The starting design was a 63-residue minibinder that rested its second and third helices, and the loop between them, against a putative Se/S carrier protein-like domain-containing protein from Tissierella.

The target sequence, which may be one domain of that protein: MNKEVYGVATYKSTHHTIQAEGVFKEKGINFRTIPTPREITVSCGLAIIFPIDDLPKVEEIIDSNEINIDSIYKYTKNGSNNKAEKLR

The starting binder: GLSYDEMIEIFEEYAKRGKDKRLALMGIKKAREFEEEPEEYDEDIVYRAFYNILRELEEAENQ

Predicted structure:
């Protein structure tokens, strides 16, 4: 059974998501903007998913105040059993 | 609910005449991307994302 682990960054608005897309592109992070997974409760319906290995780089972007993130989740896809664990 | 084509038409009108053209263009881009992969996402989750974008576009018109 294949287990896939991602980071998912959520935002309070689509405007914040658009801003984050620009920064992620500039920093060379491999990401996609997706509908927020069902397992995550948010006020914005779009979130950014990225490889979990890039989490330290995403954390640096957050700490530099370049994006206005709401939360980061560890998102695990395991067949039909998806789970989200809030990291910050 | 609205079809992908109907939602795109709405976003296009905002892109042409609305106050927040950048958000409208994002809506069009995402609608086309999600339409190309219809089995990747549940329909209700996609609709929720579009409805949130539409709400933000309407809020911009009222400012």
């Amino acid at each position: 059974m294949n287990k896939e682990v991602y980071g998912v960054a959520t935002y309070k608005s689509t405007h914040h998501t658009i801003q984050a897309e620009g920064v992620f592109k500039e920093k060379g992070i491999n990401f996609r903007t997706i509908p927020t997974p069902r397992e995550i409760t948010v006020s914005c319906g779009l979130a950014i998913i990225f490889p979990i290995d890039d989490l330290p780089k995403v954390e640096e972007i957050i700490d530099s105040n370049e994006i206005n993130i709401d939360s980061i989740y560890k998102y695990t896809k395991n067949g039909s059993n998806n789970k989200a664990e809030k990291l910050r | 609910g609205l079809s992908y084509d109907e939602m795109i038409e709405i976003f296009e009108e905002y892109a042409k005449r609305g106050k927040d053209k950048r958000l409208a263009l994002m809506g069009i881009k995402k609608a086309r991307e999600f339409e190309e992969e219809p089995e990747e996402y549940d329909e209700d989750i996609v609709y929720r994302a579009f409805y949130n974008i539409l709400r933000e576009l309407e809020e911009a018109e009222n400012q």

All structures and effects described here came from computation, and none was measured in an experiment.

Binder residues F34, Y41, I45 and A49 covered a largely nonpolar patch formed by target I34, P35, G45 and L46. Nearby, binder L23, M26 and I53 leaned on a target helix at T14 and I18, while binder E56 and D20 made hydrogen bonds near the beginning of that helix. Salt bridges joined binder K30 to target E21, and binder D42 and D44 to target R38. This design was the first template, the best design so far, on which a mutant was built and against which it was judged.

The first mutant, K29R in helix 2, left computed binding about the same. The lysine had sat near a like charge, target K25, whereas the arginine formed a salt bridge with target E21. Binder Y41 also gained a hydrogen bond to target R32. Exposed polar contacts compete with water, which may be why they added so little, and the template was kept.

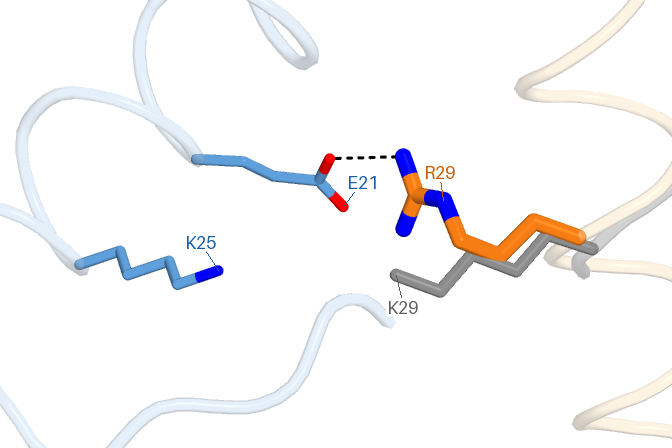
K29R is shown with the old side chain in gray, the new one in orange, and target E21 and K25 in blue. The close-ups each come from a single predicted structure, whose polar contacts are dashed; the text counts only contacts that most of the models share.

E56Q, in helix 3, was predicted to be severely damaging. The glutamate had rested against target S13 and T14 and formed hydrogen bonds to T14, including its backbone, and to H15. With glutamine, the binder could not be placed reliably. A negative charge often suits the beginning of a helix, where backbone NH groups lack partners, so a neutral amide was plausibly a poor substitute despite its similar size.

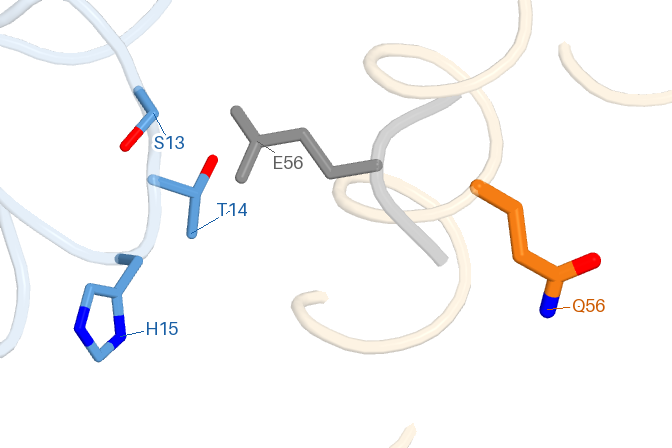
E56Q is shown beside target S13, T14 and H15.

With M26F, in helix 2, computed binding went up. Methionine had touched only target I18, but phenylalanine reached T14, I18, E21 and L46, and binder N52 gained a hydrogen bond to the backbone of target C44. The broad, rigid ring probably filled the space between the target's helix and strand better than the slender methionine had. This mutant became the template.

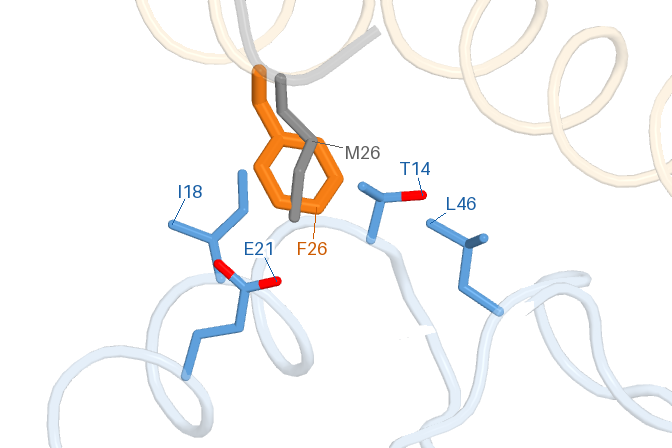
M26F is shown among target T14, I18, E21 and L46.

E56Q was then tried on the template carrying F26, and it brought a predicted loss. Glutamine kept a hydrogen bond to target H15 but gave up the contacts with S13 and T14, and binder N52 no longer lay against target C44. The penalty was milder than before, which showed that the cost of a replacement could depend on the surrounding sequence. Glutamate stayed.

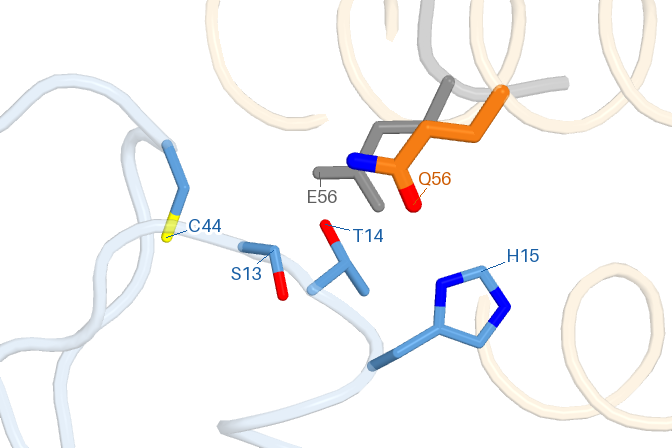
E56Q is shown with target S13, T14, H15 and C44.

The helix 3 replacement A49K made the design far less likely to bind, by the model. Alanine had sat against target L46. Lysine found no lasting partner, and the binder adopted a different pose. There was probably too little room at this nonpolar spot for a long, charged side chain, so the alanine was retained.

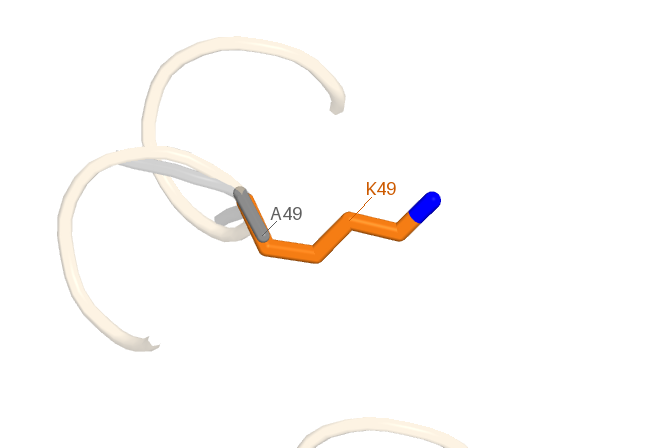
A49K is shown with the old binder laid onto the new pose and no target residue near enough to draw.

V46L, also in helix 3, was predicted to be tolerated, with no real change. The binder's valine had only grazed target P35, and the longer leucine made fuller contact with it. That closer fit did not translate into an advantage, and the replacement was not carried forward.

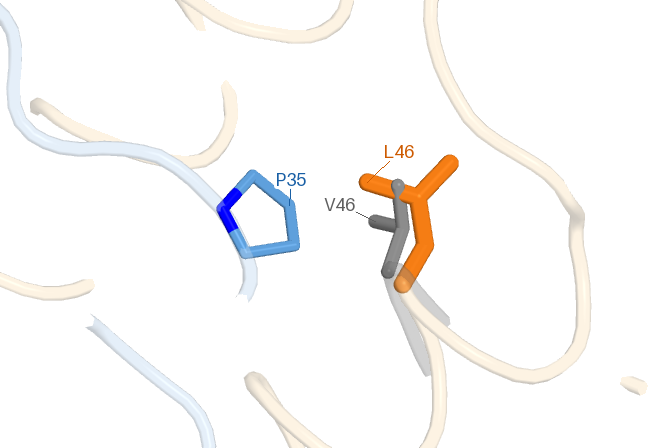
Binder V46L is shown next to target P35.

At the same position, V46M held computed binding roughly level. Methionine also settled against target P35, while binder E56 traded contact with target S13 for contact with H15. Together, the two mutants suggested that this position accepted several nonpolar side chains without rewarding extra length. Valine remained in the template.

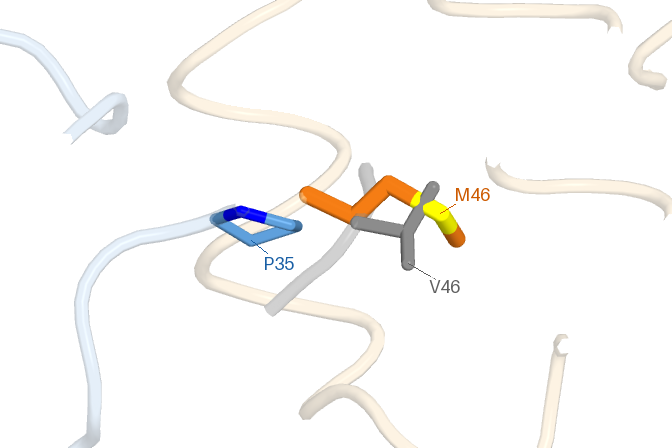
Binder V46M is shown next to target P35.

Y41D, in the loop between helices 2 and 3, gave a mutant about as likely to bind as the template, by the model. Tyrosine had lain across target I34 and P35, whereas aspartate made no consistent contact. The contacts did not explain why this cost so little, although binder F34 covered the same two residues and may have been sufficient. The template kept its tyrosine.

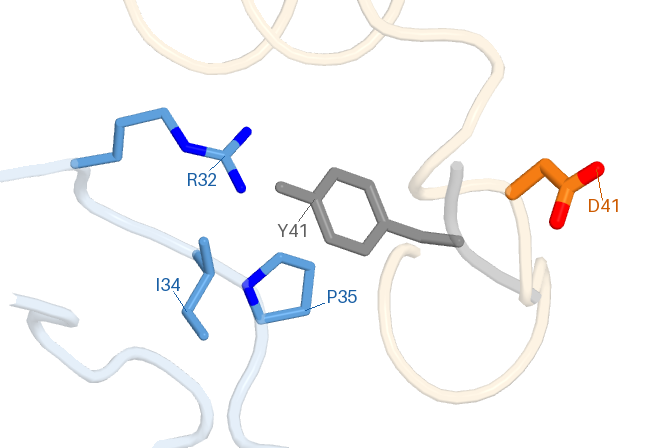
Y41D is shown with target R32, I34 and P35.

For R22F, in helix 2, the result was a large predicted loss. Arginine had merely brushed target I18, yet the phenylalanine mutant had no dependable placement on the target. So slight a contact could not account for the result. The ring may have crowded its neighbors, or arginine may have supported the binder's own fold. The replacement was dropped.

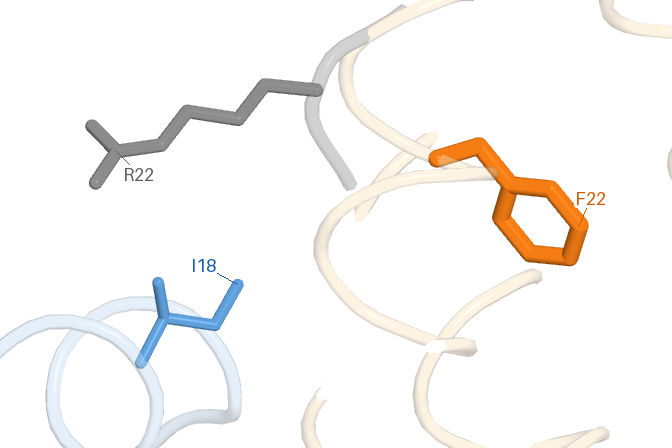
R22F is shown near target I18, with the mutant laid onto the template's pose.

E56H sent computed binding down sharply. Histidine touched target H15 but reproduced none of glutamate's hydrogen bonds to T14 and H15, and binder N52 lost its packing against target C44. Like glutamine, histidine can form hydrogen bonds but lacks a negative charge. The results at this position therefore pointed to a need for the carboxylate itself, and E56 was kept.

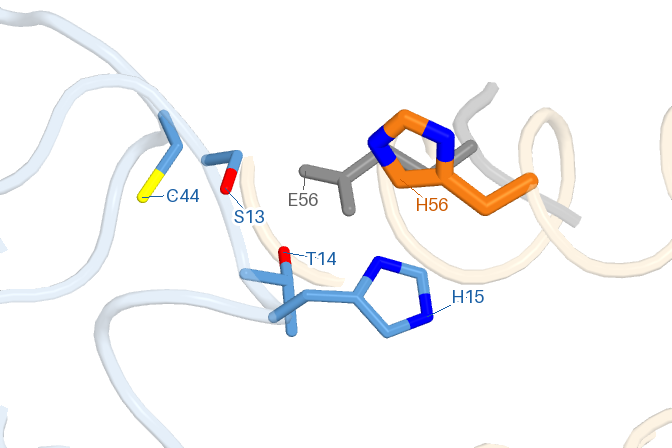
E56H is shown with target S13, T14, H15 and C44.

P38R, near the end of the binder's helix 2, was predicted to be advantageous. Neither proline nor arginine held a stable contact with the target, so direct contacts offered no explanation. Proline restricts the backbone and cannot donate a backbone hydrogen bond, and removing it may have let the helix end and adjoining loop settle more favorably. The mutant became the template, now carrying M26F and P38R.

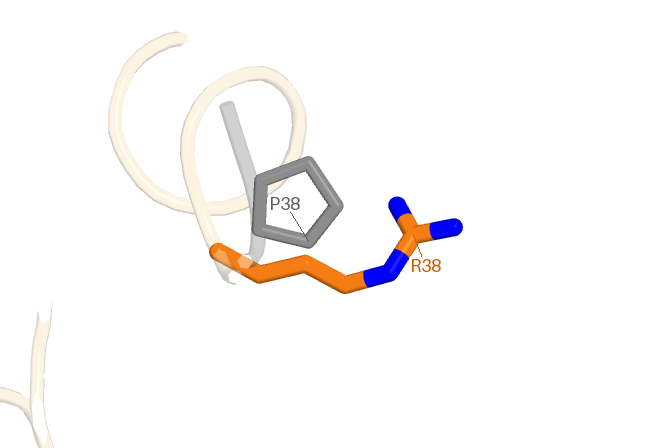
Binder P38R is shown with no target residue close enough to draw.

F34K, in helix 2, left the design much less likely to bind, by the model. In this template, the phenylalanine had nestled against target T33, I34, P35 and L46. With lysine, no convincing bound arrangement emerged. The replacement removed a broad nonpolar surface and introduced a charge that was probably costly to bury there. It was not adopted.

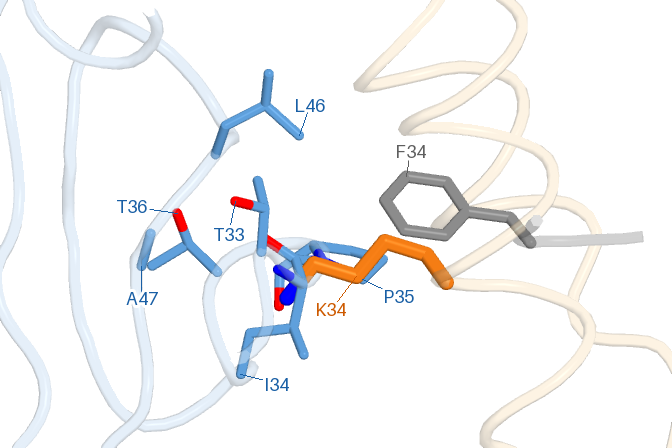
F34K is shown with target T33, I34, P35, T36, L46 and A47, with the mutant laid onto the template's pose.

R55S, in helix 3, produced neither a predicted gain nor a predicted loss of note. Neither side chain engaged the target steadily, and binder N52 simply moved its hydrogen bond from the backbone of target C44 to that of G45. Position 55 appeared to contribute little to the interface, and the template was unchanged.

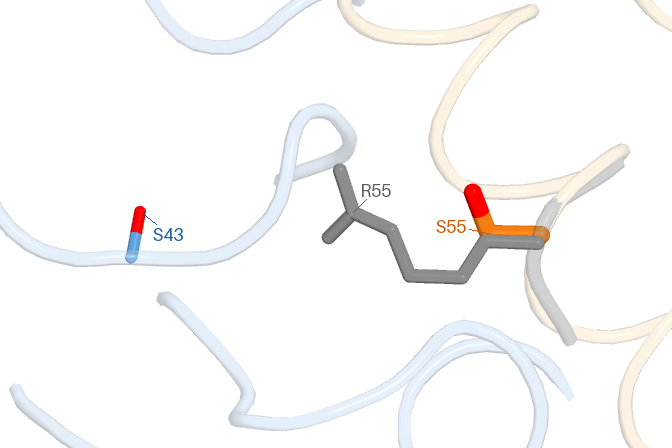
R55S is shown near target S43.

I45L, early in helix 3, yielded a predicted gain. In the template, isoleucine had rested on target P35, whereas leucine lay against target R38. The two side chains are the same size but branch at different points. Leucine's shape may have better suited the nonpolar stem of that arginine, and leucine also generally favors helices more than isoleucine does. I45L joined M26F and P38R in the template.

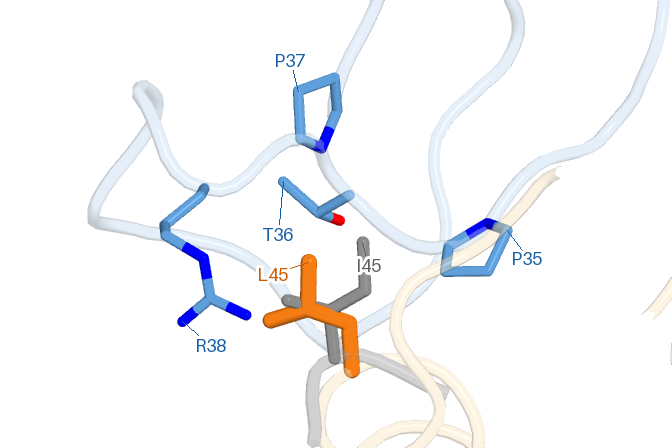
I45L is shown along target P35, T36, P37 and R38.

With I53W, farther along helix 3, computed binding went down. Isoleucine had contacted target T14, and tryptophan kept that contact while also reaching target L46. The added contact did not explain the loss, but the bulky ring may have strained the fit where binder F26 already touched both residues. Isoleucine was retained.

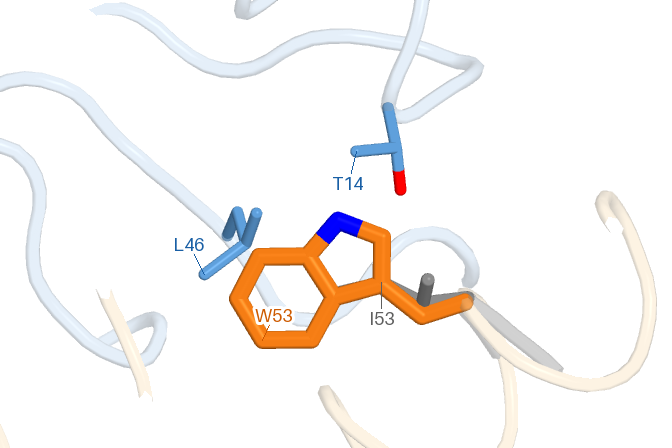
I53W is shown with target T14 and L46.

F34G was predicted to be highly damaging. Glycine removed the ring that had covered target I34, P35 and L46, and the binder's position became uncertain. Because both lysine and glycine fared so badly, loss of the ring's packing was the likeliest shared cause, although glycine may also have loosened helix 2. The template kept F34.

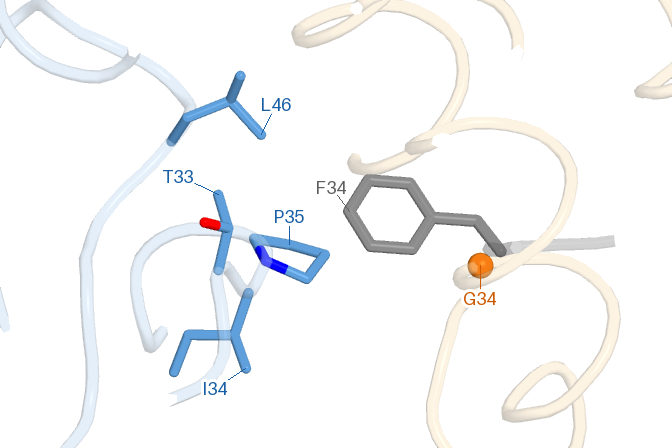
F34G is shown with target T33, I34, P35 and L46, with the mutant laid onto the template's pose.

I53R led to a steep predicted loss. Isoleucine had fitted against target T14, but the arginine mutant could not be positioned with any confidence and was set aside. Arginine and tryptophan differ greatly in chemistry, yet both are larger than isoleucine. This suggested that space was limited, with the charge perhaps adding a further penalty.

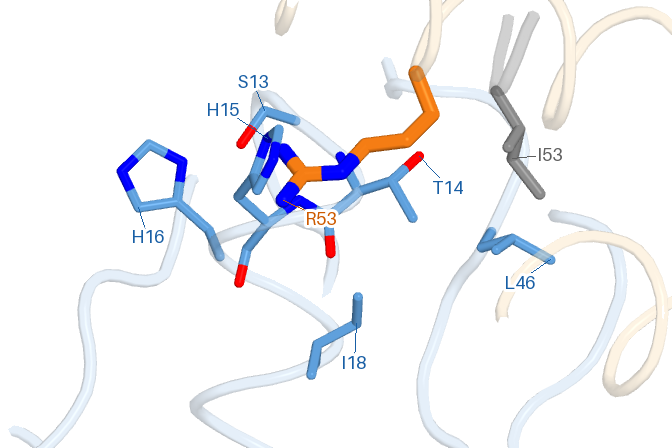
I53R is shown with target S13, T14, H15, H16, I18 and L46, with the mutant laid onto the template's pose.

The best design overall carried M26F, P38R and I45L. By the model, it was far more likely to bind than the starting design, and its interface was predicted with confidence.

Its sequence: GLSYDEMIEIFEEYAKRGKDKRLALFGIKKAREFEEEREEYDEDLVYRAFYNILRELEEAENQ

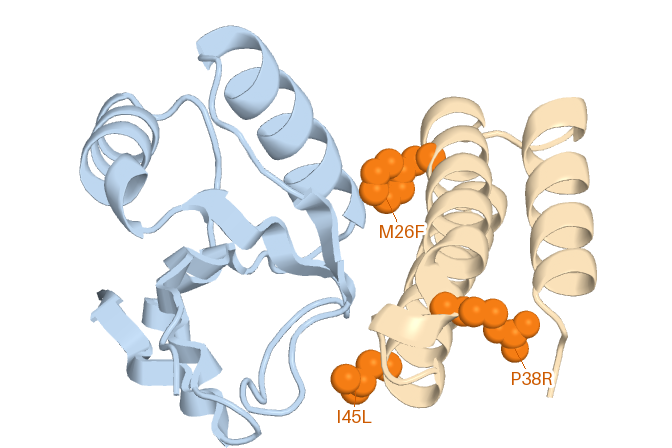
The whole final complex is shown with the target in pale blue, the binder in pale orange, and the side chains changed by M26F, P38R and I45L as orange spheres.

Against this target, the predictions favored a closely fitted nonpolar center built around two aromatic rings. Binder F34 covered target I34, P35 and L46, while binder F26 spanned target T14, I18, E21 and L46. Around them, the preferred binder side chains were a small one at 49, a medium-sized nonpolar one at 53, and leucine at 45 against target R38. Away from direct contact, arginine was favored over proline at binder position 38.

Among the polar contacts, the clearest predicted preference was for glutamate at binder position 56, hydrogen bonded to target T14 and H15. The best design also paired binder K30 with target E21, binder E37 with target R32, and binder D42 and D44 with target R38, although no mutant tested those salt bridges directly. Binder positions 29, 41, 46 and 55 accepted the replacements tried without benefit. The predictions argued against removing the ring at 34, giving up the carboxylate at 56, exchanging binder R22 for phenylalanine, or putting large or positively charged side chains at 49 and 53.